One lysine stands out on this face of the target: a single positive charge on a strand, in a site whose other charged residues are all acids. The target is a STAS domain-containing protein from Planctomycetaceae, and the binder is a nanobody, a small single-domain antibody fragment. Every structure and every outcome below was computed by a structure prediction model; nothing was measured in an assay, so whether any of these designs really binds is unknown.

Target sequence: MARHLKIFQVEKEPPCIFVTPLGQGASFRYADLQMESNSVRTLVADQTVPLLIIDLKNMNYFGSEFIGALITLGREKKLRGGKVAICSANPNMYDVLKGMSLFKLWPYFESRDEAIAGLSGESA
Starting nanobody: QVQLQESGGGLVQAGGSLRLSCAASGNRRDLLIMGWYRQAPGKEREFVAAIVLTSMTYYADSVKGRFTISRDNAKNTVYLQMNSLKPEDTAVYYCASGYGKYWGQGTQVTVSS

Structure prediction before any mutation:
């Protein structure tokens, strides 16, 4: 099931749930971020989709509250025994997120396919 | 283009077993995750089991402990071993790949009480 929110796109394709931030220059209010993050947390808690893939393909900018939201989603999945990966950041965003040590929490991959293979421990 | 062909369905008594096969062809990326779904008459299609490559497997709660998914990458074939079958397992079983993009035609499984 794919869900269209203002800030996040969510697609459930068992065993995967894909969360794609929609940050293409669009501004959003902090209250909207908190509300959507809570809705997405409920979707991420679904144990029938144990693989959370955070797909940054559309992400061009973010604030610290946004990174906090991503960390919360990943921890929600990990609390339920799932696995988390991040993928598809453009080079500028990759450097920022690496500098913030996000990839020390969850592994990074170049694509959805590589993330899924990496979480399985096999090459794609 | 992905092609998926299910086989192995049939009629079986409750408590019995069946083994479904899904022969697949297509590019490797579209076959990374393969799985089984089922649809009973008047109900929505539901997830049964999935395998990532050859090792990482996932099951719906309703089939855990009774069904086993496995995969032979050399033959591009995915199997669903269904044991301890119940009448509520009666459905058309579909093989799927490509994150739900590609589906087989389905194979009927009927479990009589």
């Amino acid at each position: 099931m794919a869900r269209h929110l203002k800030i996040f796109q969510v697609e459930k394709e068992p065993p995967c749930i894909f969360v794609t931030p929609l940050g293409q220059g669009a501004s959003f209010r902090y209250a909207d971020l908190q509300m959507e993050s809570n809705s997405v947390r409920t979707l991420v808690a679904d144990q029938t989709v144990p693989l959370l893939i955070i797909d940054l393909k559309n992400m061009n900018y973010f604030g610290s509250e946004f990174i906090g939201a991503l960390i919360t989603l990943g921890r929600e999945k990990k609390l339920r025994g799932g696995k988390v990966a991040i993928c598809s950041a453009n080079p500028n965003m990759y450097d920022v997120l690496k500098g913030m040590s996000l990839f020390k929490l969850w592994p990074y991959f170049e694509s959805r396919d590589e993330a899924i293979a990496g979480l399985s421990g096999e090459s794609a | 283009q992905v092609q998926l062909q299910e086989s192995g369905g049939g009629l079986v008594q409750a408590g019995g077993s069946l083994r479904l096969s899904c022969a697949a062809s297509g590019n490797r990326r579209d076959l990374l995750i393969m799985g089984w779904y089922r649809q009973a008459p008047g109900k929505e299609r539901e997830f049964v089991a999935a395998i990532v490559l050859t090792s990482m497997t996932y099951y719906a709660d309703s089939v855990k402990g009774r069904f086993t998914i496995s995969r032979d990458n050399a033959k591009n074939t995915v199997y669903l071993q269904m044991n301890s079958l119940k009448p509520e397992d009666t459905a058309v079983y579909y093989c799927a790949s490509g994150y739900g993009k590609y589906w087989g035609q389905g194979t009927q499984v009927t479990v009589s009480s």

Numbering runs sequentially along each chain, not by an antibody scheme. The lysine is Lys83 of the target. The acids are Glu13, Asp113, Glu114 and Glu122, and between them lie greasier patches: Pro14, Pro15, Pro50 and Leu51 on one side, Cys16, Phe18 and Ile116 on another. In the starting model, the binder's CDR2 loop crossed the site from Pro15 to Glu122, Tyr99 in CDR3 lay against Glu13, Phe18 and Ile116, and CDR1 added Leu32 and Ile33. Each round below changed one or two binder residues in the working design, the best so far.

## Round 1: methionine 56 to isoleucine, tyrosine 58 to proline

Following methionine 56 to isoleucine with tyrosine 58 to proline, the binder–target complex was predicted to show improved binding, and the pair became the working design. Both positions are in CDR2. Met56 had rested on the target's Leu51, Leu119 and Ser120; Ile56 moved to Pro50 and Lys83. Pro58 kept Pro15 and Pro50 and exchanged Leu51 for Thr48. The whole pose shifted, and Lys64 of the binder gained a hydrogen bond to Gln47. Compact, greasy side chains may suit this proline-lined edge, but the round can't say which change mattered.

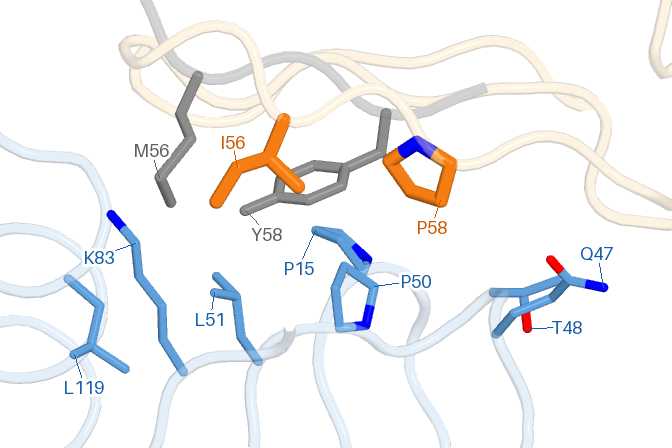
Methionine 56 to isoleucine and tyrosine 58 to proline near the target's Pro15, Thr48, Pro50 and Lys83, with the old side chains gray, the new ones orange and the target's residues blue. Each close-up shows one of several predicted models, with close polar atoms joined by dashes; a bond that most other predictions lack is treated as absent in the text.

## Round 2: valine 52 to threonine

On this prediction, valine 52 to threonine would make binding stronger, and it was carried forward. Val52, in the middle of CDR2, had touched the target's Pro15, Leu51 and Ser120. Thr52 kept only Ser120, while nearby Leu53 gained a backbone-to-backbone hydrogen bond with that same serine. Threonine is about valine's size but carries a hydroxyl, which probably sits more comfortably beside a polar serine.

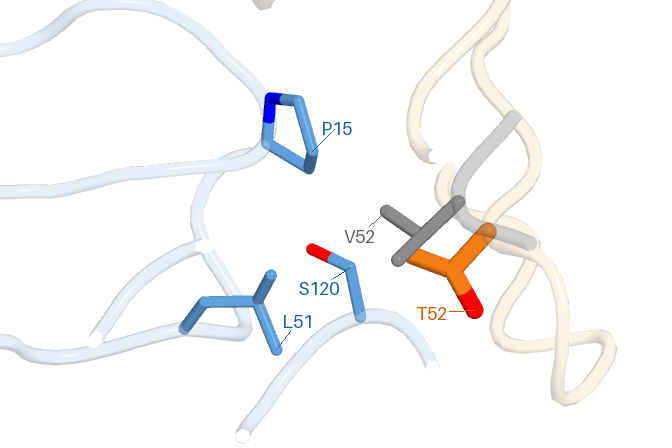
Valine 52 to threonine, with the target's Pro15, Leu51 and Ser120.

## Round 3: arginine 29 to serine

Change: arginine 29 to serine. Predicted effect on the binder's hold on the target: much looser. The working design stayed as it was. Arg29, in CDR1, had formed salt bridges with Glu114 and Glu122 of the target and lain along Ala117. Ser29 kept only a faint contact with Glu122. Serine is short and uncharged, so the likely cost was the attraction to those two acids.

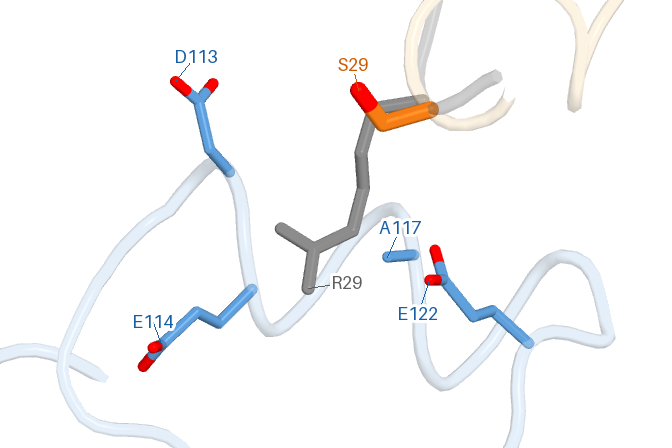
Arginine 29 to serine, with the target's Asp113, Glu114, Ala117 and Glu122.

## Round 4: alanine 50 to aspartate

Predicted binding by the alanine 50 to aspartate variant trailed far behind that of the working design, which was kept. Ala50, at the start of CDR2, had sat against the target's Pro15. With Asp50 the model could no longer place the binder with any confidence, so there are no new contacts to read. A plausible reason is that a charged side chain is poorly matched to a greasy proline.

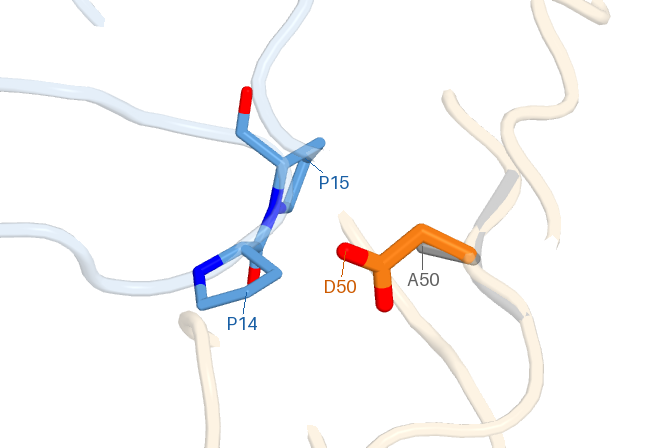
Alanine 50 to aspartate, laid onto the earlier design's pose, with the target's Pro14 and Pro15.

## Round 5: isoleucine 56 to aspartate, tyrosine 59 to histidine

Following isoleucine 56 to aspartate with tyrosine 59 to histidine, the complex was predicted to show impaired binding, and the pair was dropped. Asp56 did form a salt bridge with the target's Lys83, but Ile56's contact with Pro50 was gone. Residue 59 only grazed Thr48 before and after. The new charge pair may not have repaid the lost greasy contact, though the two changes weren't tested apart.

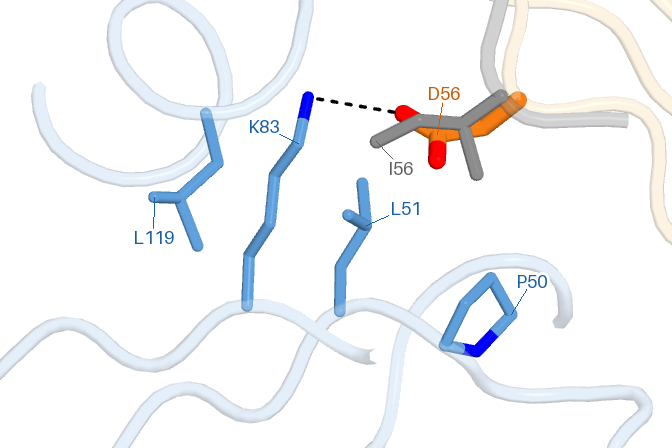
Isoleucine 56 to aspartate, with the target's Pro50, Leu51, Lys83 and Leu119.

## Round 6: isoleucine 56 to aspartate, proline 58 to glycine

On this prediction, isoleucine 56 to aspartate with proline 58 to glycine would make binding much weaker, so the working design stood. Ile56 had covered Pro50 and Lys83, and Pro58 had covered Pro15, Thr48 and Pro50. The variant gave no dependable pose. Glycine has no side chain to replace proline's contacts, which may have contributed, but the blame can't be divided between the two.

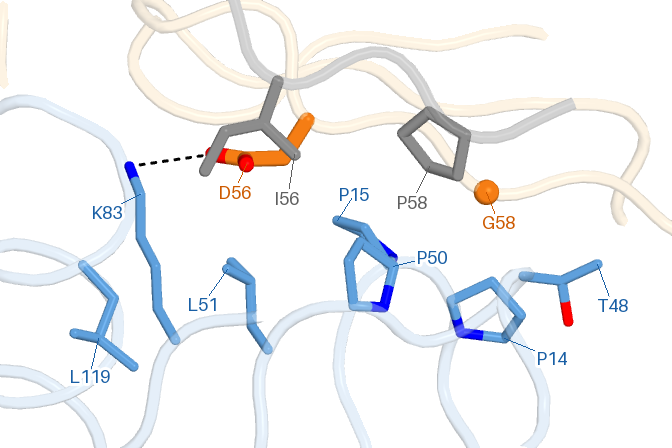
Isoleucine 56 to aspartate and proline 58 to glycine, with the target's Pro15, Thr48, Pro50 and Lys83.

## Round 7: threonine 54 to lysine

Change: threonine 54 to lysine. Predicted effect on the binder's hold on the target: looser. It was not kept. Thr54, near the tip of CDR2, had made only light contact with Lys83, Leu119, Ser120 and Gly121. Lys54 touched Ser120 and Gly121 more firmly and gained a backbone-to-backbone hydrogen bond with Ser120, but it also brought a second positive charge close to Lys83. Repulsion between the two lysines is the likely problem.

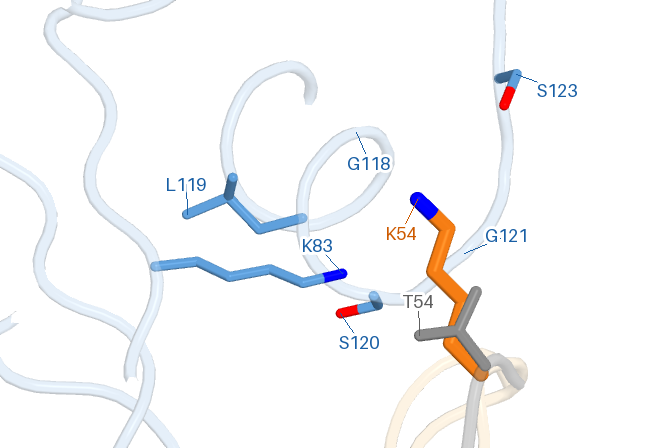
Threonine 54 to lysine, with the target's Lys83, Ser120 and Gly121.

## Round 8: arginine 28 to tyrosine, proline 58 to tryptophan

Predicted binding by the variant with arginine 28 to tyrosine and proline 58 to tryptophan trailed far behind that of the working design, which carried on unchanged. Arg28, in CDR1, had made a salt bridge with the target's Glu122; Pro58 had filled the space by Pro15, Thr48 and Pro50. No reliable pose came back. One change removed a useful charge and the other added a great deal of bulk, and either could be responsible.

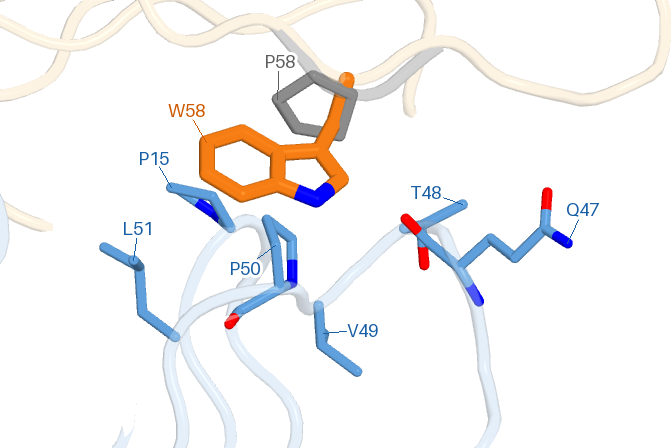
Proline 58 to tryptophan, laid onto the earlier design's pose, with the target's Pro15, Thr48 and Pro50.

## Round 9: arginine 29 to asparagine

Following arginine 29 to asparagine, the complex was predicted to show impaired binding, and the arginine stayed. It had held Glu114 and Glu122 through salt bridges; Asn29 made no lasting contact with the target. Asparagine is polar but neutral and shorter, so it probably could not replace a charged side chain facing two acids.

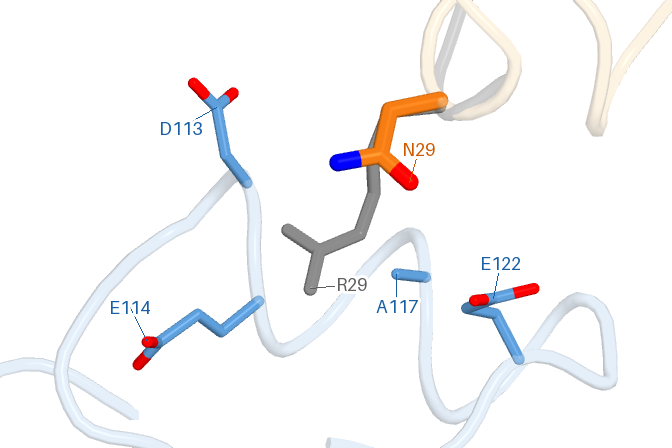
Arginine 29 to asparagine, with the target's Asp113, Glu114, Ala117 and Glu122.

## Round 10: threonine 52 to asparagine

On this prediction, threonine 52 to asparagine would make binding much weaker, and Thr52 was retained. It had rested against the target's Ser120. The asparagine variant produced no trustworthy pose, so the contacts themselves explain little. Asparagine is polar too, but it lacks threonine's methyl group, which hints that polarity alone isn't enough here.

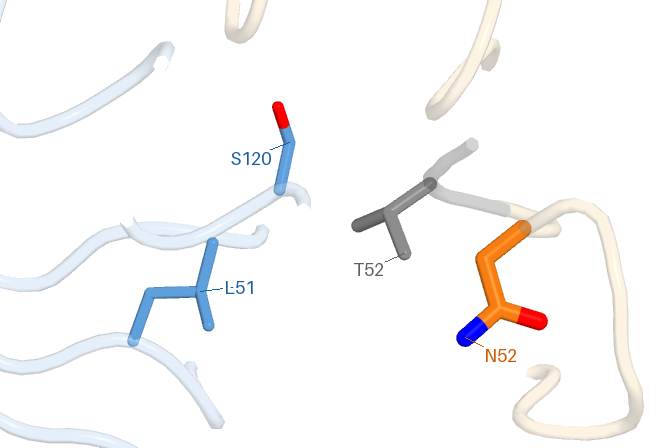
Threonine 52 to asparagine, with the target's Leu51 and Ser120.

## Round 11: tyrosine 99 to glycine

Change: tyrosine 99 to glycine. Predicted effect on the binder's hold on the target: much looser. The tyrosine remained. It had been CDR3's contact with the target, lying against Glu13, Phe18 and Ile116. Glycine offers no side chain to fill that space, and the model lost confidence in where the binder sat. The missing bulk is the simplest explanation.

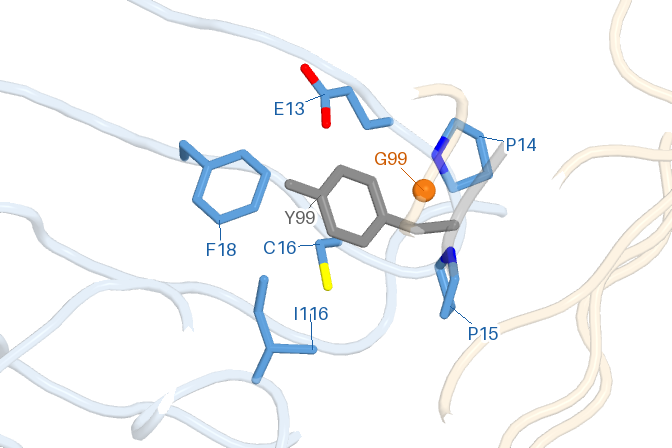
Tyrosine 99 to glycine, with the target's Glu13, Cys16, Phe18 and Ile116.

## Round 12: tyrosine 99 to leucine

Predicted binding by the tyrosine 99 to leucine variant surpassed that of the working design, and leucine was carried forward. Leu99 kept the target's Glu13, Phe18 and Ile116 and added Cys16. Leucine is smaller than tyrosine and wholly greasy, which probably suits a patch made largely of greasy side chains.

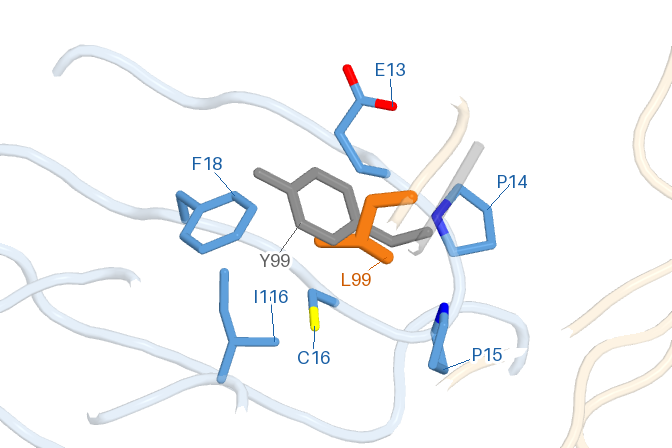
Tyrosine 99 to leucine, with the target's Glu13, Cys16, Phe18 and Ile116.

## Round 13: alanine 50 to phenylalanine

Following alanine 50 to phenylalanine, the complex was predicted to show badly impaired binding, and the alanine stayed. Ala50 had rested against the target's Pro15. Phenylalanine is greasy as well, but far larger, and the predicted pose fell apart. Lack of room is the likely reason.

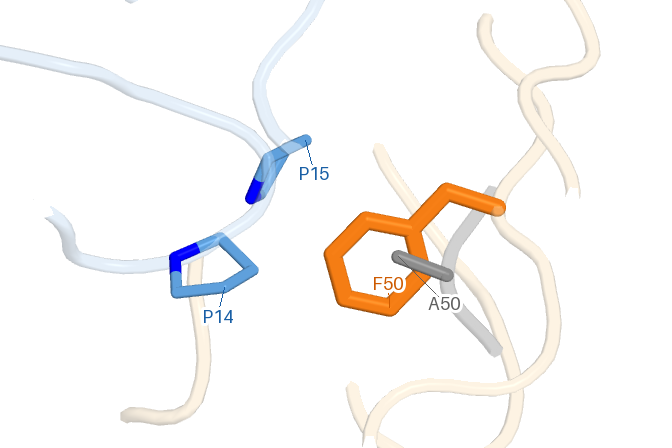
Alanine 50 to phenylalanine, with the target's Pro14 and Pro15.

## Round 14: leucine 32 to arginine

On this prediction, leucine 32 to arginine would make binding much weaker, so it went no further. Leu32, in CDR1, had touched the target's Ala117, Ser120 and Glu122. Arg32 kept Ala117 and formed a salt bridge with Asp113. Meanwhile the binder's Arg29 lost its salt bridge with Glu114 and its contacts with Ala117 and Glu122. Two positive charges so close together may have disturbed each other, making the new salt bridge a poor trade.

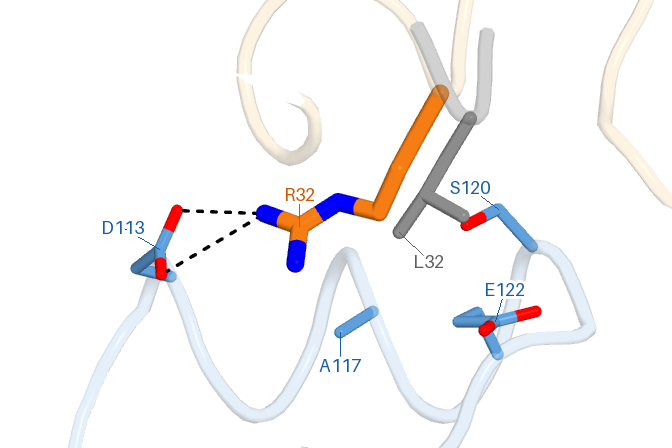
Leucine 32 to arginine, with the target's Asp113, Ala117, Ser120 and Glu122.

## Round 15: threonine 54 to aspartate

Change: threonine 54 to aspartate. Predicted effect on the binder's hold on the target: tighter. It joined the working design. Thr54's light contacts gave way to a salt bridge with Lys83, a backbone-to-backbone hydrogen bond with Ser120 and a firmer contact with Gly121. Arg28 of the binder also settled against Glu122. Opposite charges attract, so the pairing with Lys83 probably helped.

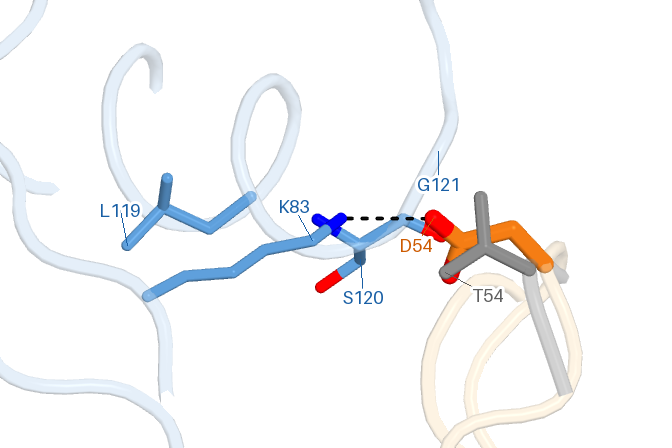
Threonine 54 to aspartate, with the target's Lys83, Leu119, Ser120 and Gly121.

## Round 16: arginine 29 to lysine, isoleucine 33 to tyrosine

Predicted binding by the variant with arginine 29 to lysine and isoleucine 33 to tyrosine trailed far behind that of the working design, which was kept. Arg29 had bridged Glu114 and Glu122, and Ile33 had sat against Pro15 and Ser120. The model found no convincing pose. Lysine preserves the charge while tyrosine adds bulk, so Tyr33 is a fair suspect, but nothing here separates the two.

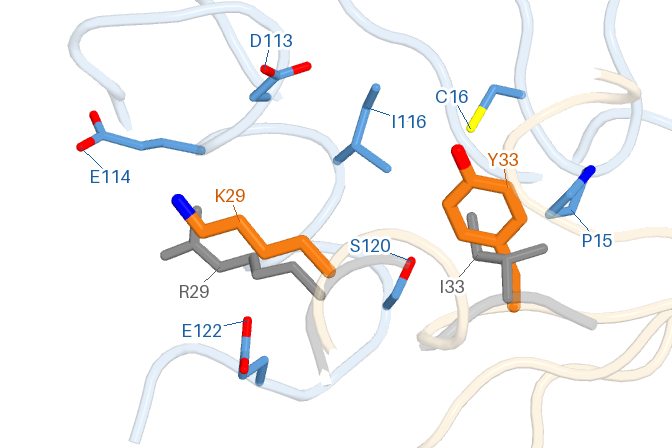
Arginine 29 to lysine and isoleucine 33 to tyrosine, with the target's Pro15, Glu114, Ser120 and Glu122.

## Round 17: arginine 29 to leucine

Following arginine 29 to leucine, the complex was predicted to show impaired binding, and the arginine again stayed. Leu29 found no stable contact on the target. Arg28 also lost its contact with Glu122, and Leu53 lost Gly121. A greasy side chain cannot pair with Glu114 and Glu122, which is probably the main loss.

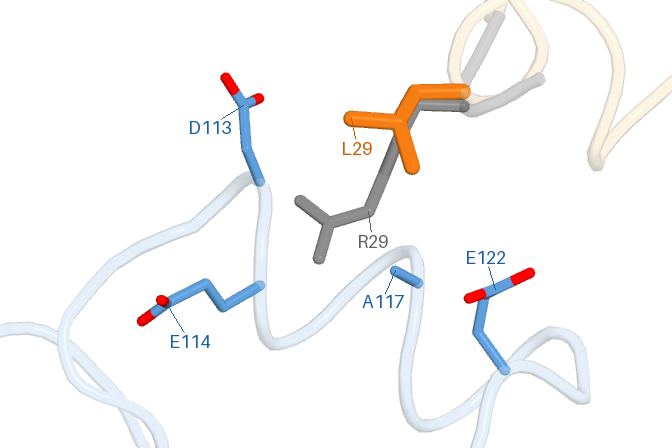
Arginine 29 to leucine, with the target's Asp113, Glu114, Ala117 and Glu122.

## Round 18: arginine 29 to tryptophan, aspartate 54 to tyrosine

On this prediction, arginine 29 to tryptophan with aspartate 54 to tyrosine would make binding much weaker, and neither was kept. The changes removed the charges that had met Glu114 and Glu122 at one end and Lys83 at the other. No credible pose emerged. Losing both sets of salt bridges may explain the fall, but their shares are unknown.

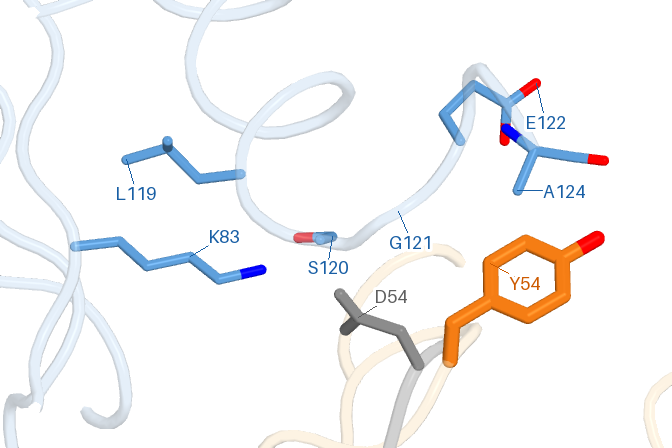
Aspartate 54 to tyrosine, with the target's Lys83, Leu119, Ser120 and Gly121.

## Round 19: aspartate 54 to asparagine

Change: aspartate 54 to asparagine. Predicted effect on the binder's hold on the target: neither tighter nor looser. The working design kept its aspartate. Asn54 gave up the salt bridge with Lys83, but its side chain made a hydrogen bond to the backbone of Leu119, and the backbone hydrogen bond with Ser120 survived. Arg28 lost its contact with Glu122. The new hydrogen bond may have offset the lost charge pairing.

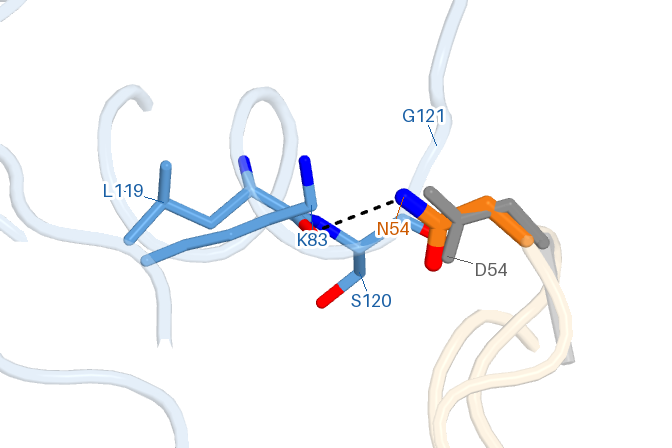
Aspartate 54 to asparagine, with the target's Lys83, Leu119, Ser120 and Gly121.

## The final design

The best design overall was the one reached in round 15, carrying Thr52, Asp54, Ile56, Pro58 and Leu99. Its binding was predicted to be far better than the starting design's, with a confidently modelled interface.

Final nanobody: QVQLQESGGGLVQAGGSLRLSCAASGNRRDLLIMGWYRQAPGKEREFVAAITLDSITPYADSVKGRFTISRDNAKNTVYLQMNSLKPEDTAVYYCASGLGKYWGQGTQVTVSS

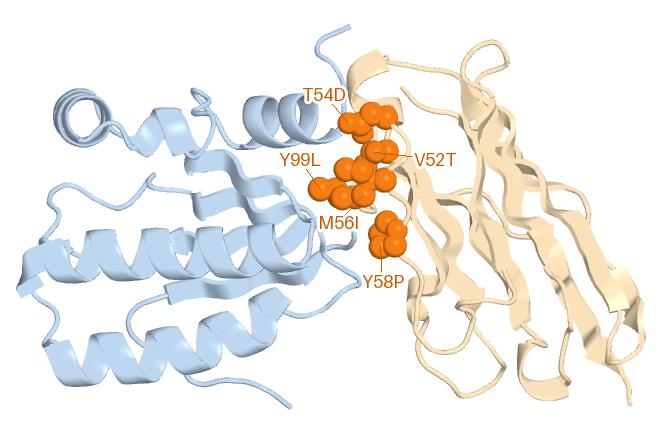
The whole final complex, with the target in pale blue, the binder in pale orange and the side chains that differ from the start as orange spheres.

## What this target wants from a binder

The predictions favor a binder that matches the site's charges at its edges and stays compact and greasy between them. Position 29 wants arginine, facing Glu114 and Glu122: serine, asparagine and leucine all did worse there. Lysine and tryptophan also failed, but only alongside other changes. Arg28 appears to support it at Glu122, though it was never tested alone.

Position 54, close to Lys83, favors aspartate, with asparagine predicted to be about as good. Lysine is best avoided there. A negative charge near Lys83 is not enough by itself: aspartate at position 56 reached it too, yet both variants containing it did worse, each with a second change.

Position 99 wants a greasy side chain with some body, leucine over tyrosine, for Cys16, Phe18 and Ile116; glycine leaves it empty. Position 50 wants something as small as alanine beside Pro15, neither charged nor large. Position 52 favors threonine next to Ser120, over both valine and asparagine. Leucine at 32 is safer than another arginine, which disturbed Arg29. Isoleucine 56 and proline 58 work well together along Pro15, Thr48 and Pro50, but their separate contributions remain open.